# Side-chain replacements in a minibinder for an Aliarcobacter butzleri protein

The target is the bacterial mobilisation domain-containing protein from Aliarcobacter butzleri, possibly just one domain of it.

Target sequence: MEKRFKRIMFWVDRETFENLEKQRKLSKVSTTNASYLRNLINTRAKNKDLKLISKRMQLNSEVLLDMYGIATNINQIAHALNRDSFHKFDEEKFYEKTEVLTKEVQEIIIELKTQNSYLKGLL

Starting binder: MFRLVRSSRDGDVRTKKFVNDLSDDDDNRRVLVVIFKKDDDGSIEISIYLYVNGFLIFEYRFSIPPR

Predicted starting complex, target first:
């Protein structure tokens, strides 16, 4: 006989119940909602990659902030060139080149956001 | 936000170092290095490096012709 420890009871709205029934039936693993929920929880607890997924999402979020920082610093770079009088440069050409850089940084930002959306779905 | 922590000059090379610490430990340290180099033809080469905890994760370089 399996030892029972605690009973959990809670109300769900209709949408949640219908989603639960749909997913249980598609899985074809469990005949009861309680058994299905126990299986989902235990499968998630056994997933050794949950810590790795969460850590990757955190790293991606930190890199996003770094990428935004590069875009913000472009103006500081321009000011450093002008203020030092160390270099005479074509300002129009500088901003053309930095616009390309900004576009590439934005593409990286989009990729990291897409990856985090995918990883969030795995949790 | 990156903040300037070092500005140095060696001849025609100017280096700007920016730091963004999310915490005091090395796992969260970010360093942005911008290098300006004036070439013989008067053009300016700009190199941008981003380090996360000592690892280079982003590098970009471009040149601006003289005016």
């Amino acid at each position: 006989m399996e030892k029972r420890f605690k009973r959990i009871m809670f109300w769900v709205d209709r949408e949640t119940f219908e989603n639960l029934e749909k997913q249980r039936k598609l899985s074809k693993v469990s005949t009861t909602n309680a058994s299905y929920l126990r299986n989902l929880i235990n499968t998630r607890a056994k997933n050794k990659d949950l810590k790795l997924i969460s850590k990757r999402m955190q790293l991606n979020s930190e890199v996003l902030l770094d990428m935004y920082g590069i875009a913000t610093n472009i103006n500081q770079i321009a000011h450093a060139l002008n203020r030092d009088s160390f270099h005479k440069f074509d300002e129009e050409k500088f901003y053309e080149k930095t616009e390309v850089l900004t576009k590439e940084v934005q593409e990286i930002i989009i990729e990291l956001k897409t990856q985090n959306s995918y990883l969030k779905g795995l949790l | 936000m990156f903040r300037l922590v070092r500005s140095s000059r060696d001849g025609d090379v100017r280096t700007k170092k920016f730091v963004n610490d999310l915490s005091d430990d090395d796992d969260n340290r970010r360093v942005l290095v911008v290098i300006f180099k004036k070439d013989d033809d008067g053009s300016i080469e700009i190199s941008i490096y981003l380090y996360v905890n000592g690892f280079l994760i982003f590098e970009y370089r471009f040149s601006i012709p003289p005016r």

Nothing here is tested at the bench: all structures and changes in binding are computed predictions.

## Phe2Leu

The binder's first-strand Phe2 rests against target Asp66 and Gly69. Does Phe2Leu render the binder less effective in the predictions?

No, more effective. Leucine keeps only Asp66, while binder Ile48 gains target Ile70 and some other packing is lost. The smaller side chain may let the sheet settle differently. This variant becomes the reference, the best design so far, on which further replacements are made.

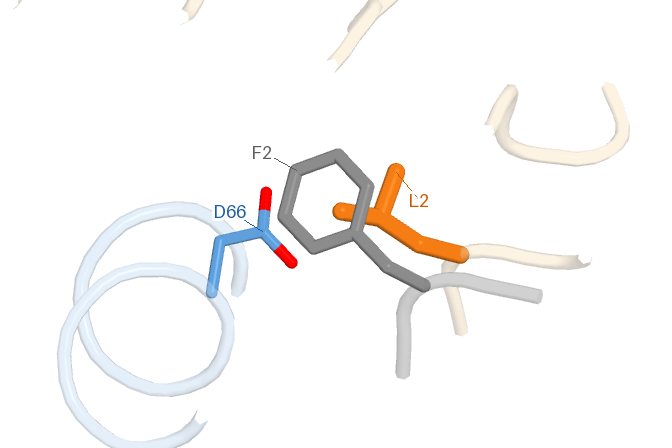
Phe2Leu beside target Asp66, with the old binder overlaid on the new pose, the old side chain gray, the new one orange and target residues blue. Only one of the repeated predictions is pictured each time, with dashes for its possible hydrogen bonds; the description keeps to bonds found in a majority of the models.

## Ile48His

In the binder's fourth strand, Ile48 touches target Ile70, Ile74 and Leu101. Is the Ile48His variant predicted to be a poorer binder than the reference?

Yes, far poorer, and it is dropped. No reliable pose emerges. A polar ring is probably costly to bury among three aliphatic side chains.

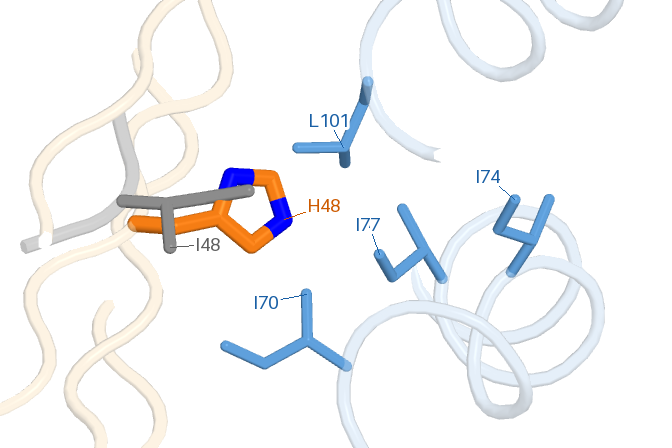
Ile48His with target Ile70, Ile74, Ile77 and Leu101.

## Pro66Ala

Pro66, in the binder's tail, grazes target Lys88, Phe89 and Asp90. Is predicted binding lost with Pro66Ala?

No, it is preserved, and the reference stays. Alanine still brushes Lys88 and Asp90, though binder Phe62 loses target Phe94. So peripheral a proline apparently contributes little.

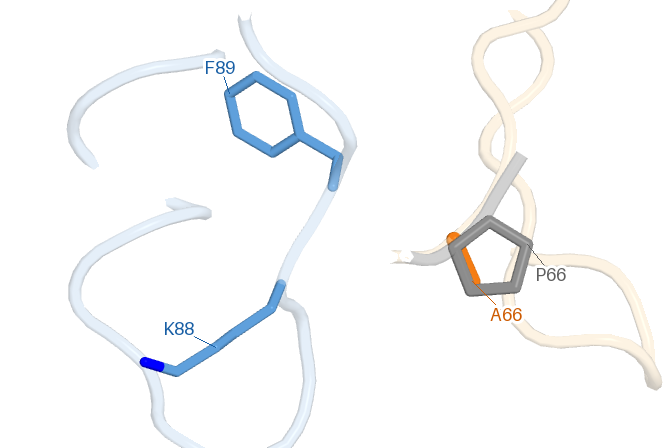
Pro66Ala near target Lys88 and Phe89.

## Val52Ile

The binder's fourth-strand Val52 sits against target Leu59. Should Val52Ile be considered a gain-of-binding variant?

No, it suffers a large predicted loss and is discarded. The model cannot place it with confidence. One extra carbon may crowd a snug site, although the contacts do not establish this.

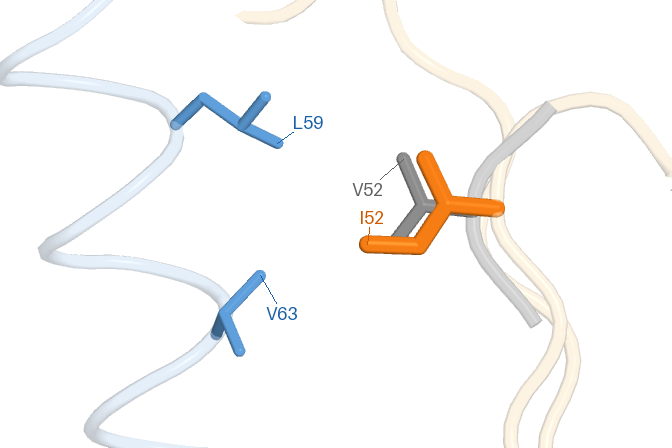
Val52Ile overlaid on the earlier design's pose, with target Leu59 and Val63.

## Ile64Met

Ile64, in the binder's fifth strand, meets target Phe89, Asp90 and Phe94. Is modelled binding better after Ile64Met, or not?

It is much worse, so isoleucine stays. The pose becomes uncertain. Methionine is also hydrophobic, but longer and more flexible, and a compact, branched side chain may better suit the strand and these aromatic neighbours.

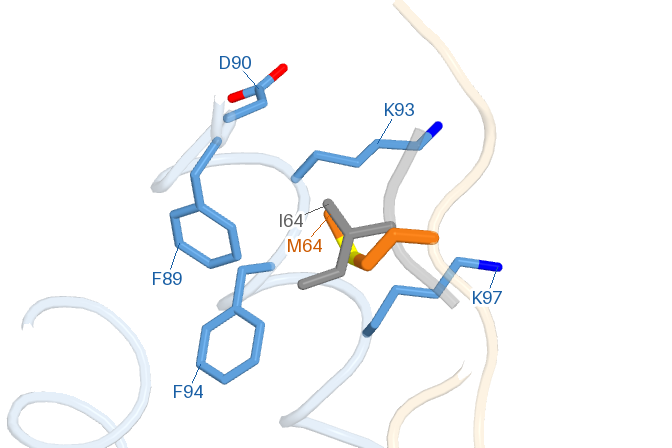
Ile64Met with target Phe89, Asp90, Lys93, Phe94 and Lys97.

## Ile44Val

The binder's fourth-strand Ile44 contacts Phe86 and Phe89 in a target loop. Will the target be bound less tightly after Ile44Val, according to the model?

Yes, less tightly, and the reference is unchanged. No dependable arrangement is found. Valine may be too short to reach the loop's rings.

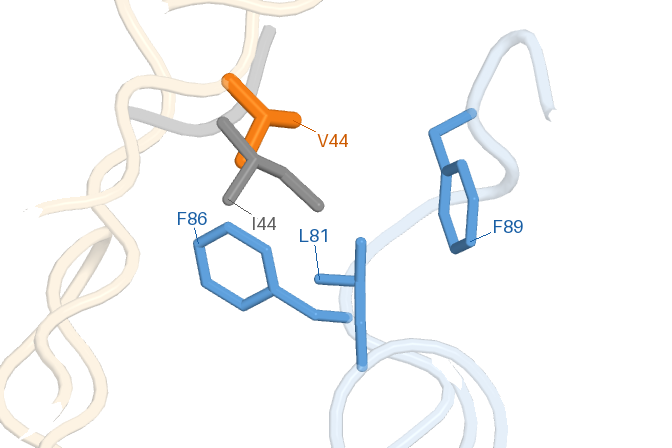
Ile44Val with target Leu81, Phe86 and Phe89.

## Asp26Arg, Arg30Lys and Pro66Phe

The binder's loop residue Asp26 lies near the like-charged target Glu62, its third-strand Arg30 forms salt bridges with Glu62 and Asp66, and its Pro66 skims the target loop. Do Asp26Arg, Arg30Lys and Pro66Phe together make the binder less effective in the predictions?

Yes, far less, and all are dropped. The complex has no trustworthy pose. Lysine may bridge two carboxylates less well than arginine, but no single replacement can be blamed.

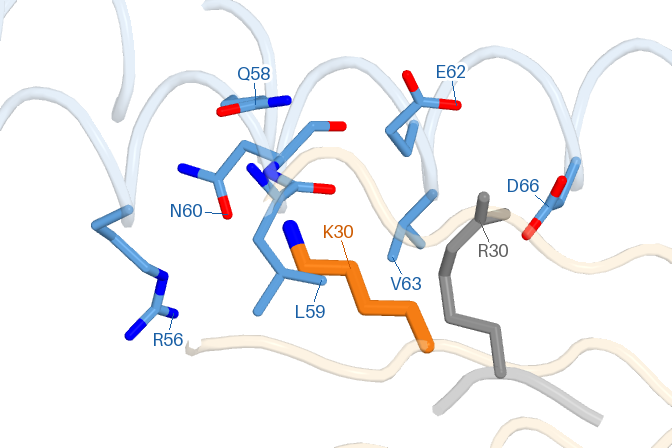
Arg30Lys overlaid on the earlier design's pose, with target residues including Leu59, Glu62, Val63 and Asp66.

## Tyr60Phe

In the binder's fifth strand, Tyr60 lies against target Leu101 and Glu104. Is the Tyr60Phe variant expected to bind more poorly than the reference?

No, it is a better predicted binder and becomes the reference. The ring adds target Val100, while binder Arg14 and Lys38 gain hydrogen bonds to the target's Asp84 backbone and His87, respectively. Removing the hydroxyl may ease packing in this particular design.

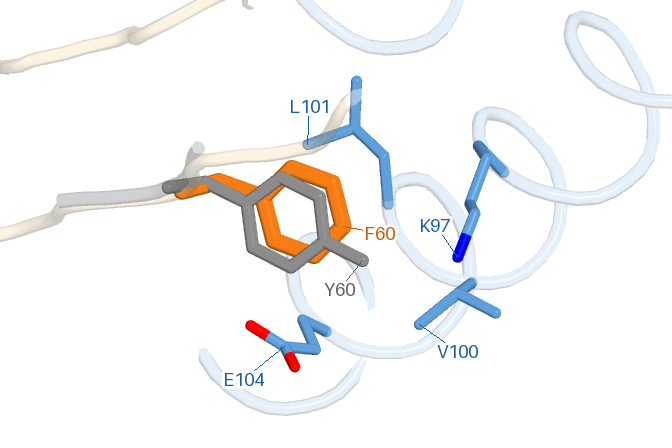
Tyr60Phe with target Lys97, Val100, Leu101 and Glu104.

## Val52Thr, Phe60Val and Arg67Val

Binder Val52 touches target Leu59, Phe60 covers Val100, Leu101 and Glu104, and the terminal Arg67 hydrogen-bonds to the backbone of Phe89. Is computed binding lost with Val52Thr, Phe60Val and Arg67Val?

Yes, it declines sharply, and the set is rejected. The placement is unreliable. Added polarity at 52, a missing ring at 60 and a shorter side chain at 67 could each contribute.

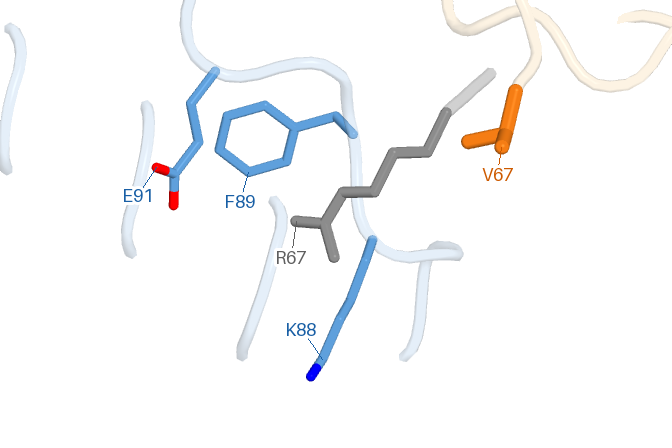
Arg67Val overlaid on the earlier design's pose, with target Lys88, Phe89 and Glu91.

## Lys16Tyr

The binder's second-strand Lys16 sits close to another positive charge, target Arg83. Should Lys16Tyr be considered a gain-of-binding variant?

Yes, it gains predicted binding and is carried forward. Tyrosine settles on target Ile77, and binder Phe18 now reaches Asn73 and Ile77, although binder Arg14 loses its links to Asp84. Trading repulsion for hydrophobic packing probably explains the gain.

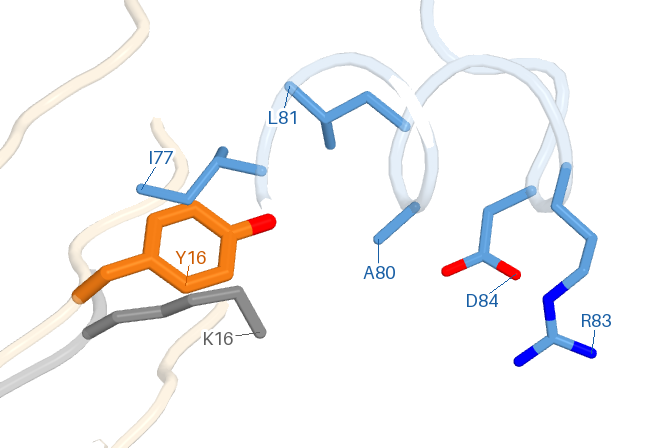
Lys16Tyr with target Ile77, Ala80, Leu81, Arg83 and Asp84.

## Ile44Leu

Binder Ile44 now touches target His87 and Phe89. Is predicted binding better after Ile44Leu, or not?

It is essentially unchanged, so isoleucine remains. Leucine holds both contacts, with small shifts nearby. Taken with the valine variant, this suggests that size matters more here than branching.

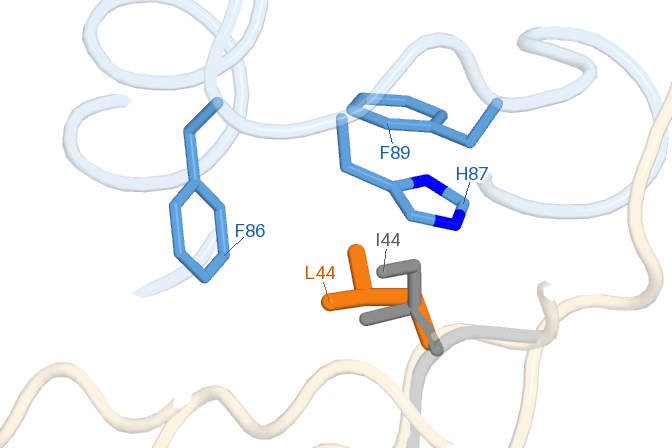
Ile44Leu with target Phe86, His87 and Phe89.

## Pro66Ala in the current reference

Binder Pro66 now has no consistent partner on the target. Will the modelled grip be looser after Pro66Ala?

No, about equally tight, and proline is kept. Alanine only grazes target His87, again suggesting a position on the margin of the interface.

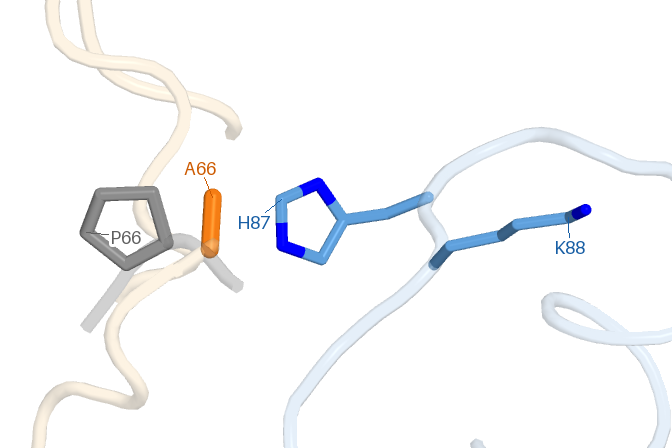
Pro66Ala near target His87 and Lys88.

## Leu32Asp, Phe58Leu and Phe62Tyr

The binder's third-strand Leu32 touches target Ile70 and Asn73. In its fifth strand, Phe58 nestles among target Met67, Ile70, Leu101, Glu104, Val105 and Ile108, and Phe62 leans on Lys97. Do Leu32Asp, Phe58Leu and Phe62Tyr render the binder less effective in the model?

Yes, drastically, and none is kept. No convincing pose is obtained. A charge beside Ile70 and an underfilled pocket around position 58 are plausible causes, but neither is tested alone.

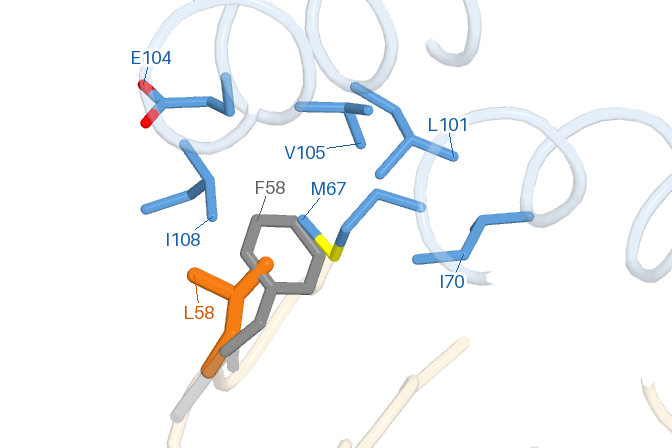
Phe58Leu overlaid on the earlier design's pose, with target Met67, Ile70, Leu101, Glu104, Val105 and Ile108.

## Ser7Glu, Ile57Phe and Ile64Val

The binder's first-strand Ser7 makes no lasting target contact. Its fifth-strand Ile57 just brushes target Val63, and Ile64 touches Phe89 and Phe94. Is the variant with Ser7Glu, Ile57Phe and Ile64Val a poorer predicted binder than the reference?

No, a better one, and it becomes the reference. Glu7 also lacks a steady partner, Phe57 spans target Val63, Ile108 and Leu112, and Val64 meets Asp90, Lys93 and Phe94. The broader hydrophobic coverage at 57 may help, but the credit belongs to the set.

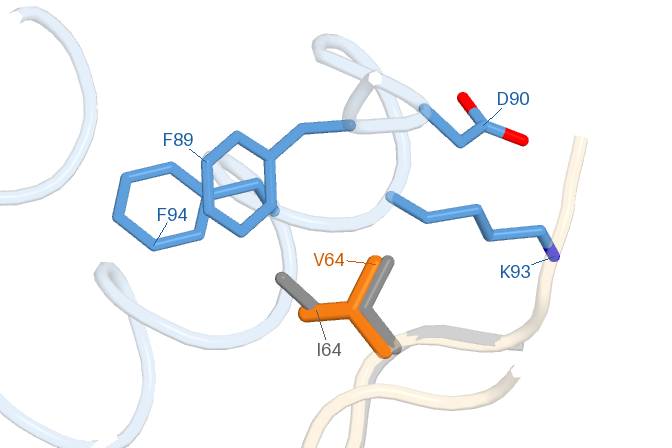
Ile64Val with target Phe89, Asp90, Lys93 and Phe94.

## Phe60Tyr

Binder Phe60 rests on target Val100, Leu101 and Glu104. Is predicted binding lost with Phe60Tyr?

No, it is preserved, though phenylalanine stays in the reference. Tyrosine gives up Val100, while binder Ile46 and Leu50 pick up target Ile74 and Met67, respectively. Phenylalanine's earlier advantage seems to depend on the surrounding design.

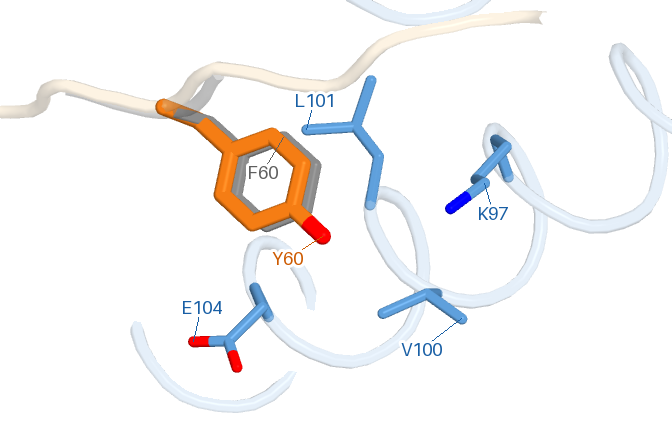
Phe60Tyr with target Lys97, Val100, Leu101 and Glu104.

## Arg67His

The binder's terminal Arg67 lies against target Lys88. Should Arg67His be considered a gain-of-binding variant?

No, the predicted effect is neutral, and arginine stays. Histidine touches target Lys88 and Phe89 and makes a backbone-to-backbone hydrogen bond with Lys88. Extra contacts at a presumably mobile chain end may be worth little.

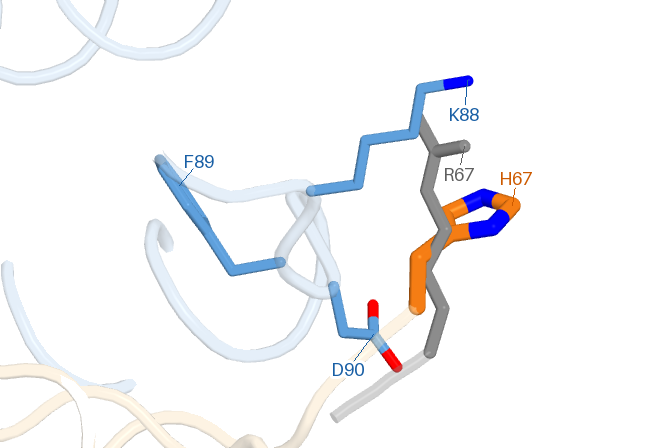
Arg67His with target Lys88, Phe89 and Asp90.

## The final design and what the target wants

The best design carries Phe2Leu, Ser7Glu, Lys16Tyr, Ile57Phe, Tyr60Phe and Ile64Val. It is predicted to bind far better than the starting binder, with a confidently modelled interface.

Final binder: MLRLVRESRDGDVRTYKFVNDLSDDDDNRRVLVVIFKKDDDGSIEISIYLYVNGFLFFEFRFSVPPR

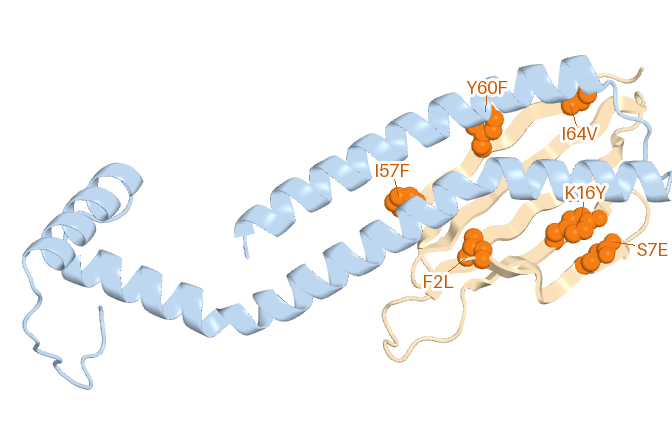
The final complex, with the target pale blue, the binder pale orange and side chains that differ from the start as orange spheres.

The predictions favor a sheet that lays a hydrophobic face across the target's helices. Binder Ile48 supplies aliphatic packing against target Ile74 and Leu101. Aromatic rings at binder positions 57, 58, 60 and 62 cover the surface from target Phe94 to Leu112, with either phenylalanine or tyrosine serving at 60 in the final design. Binder Tyr16, Phe18, Val34 and Phe36 gather around target Ile77.

At the edges, the predictions favor leucine over phenylalanine at binder position 2, isoleucine or leucine at 44, valine at 52, and a compact, branched residue at 64. Binder Arg30 pairs with target Glu62 and Asp66, though its importance is not isolated. The tail tolerates alanine at 66 and histidine at 67.

The modelled results argue against a polar ring at binder position 48, a positive charge at 16 near target Arg83, a shorter side chain at 44, and longer ones at 52 or 64. On this target, even one carbon more or less can upset the predicted fit.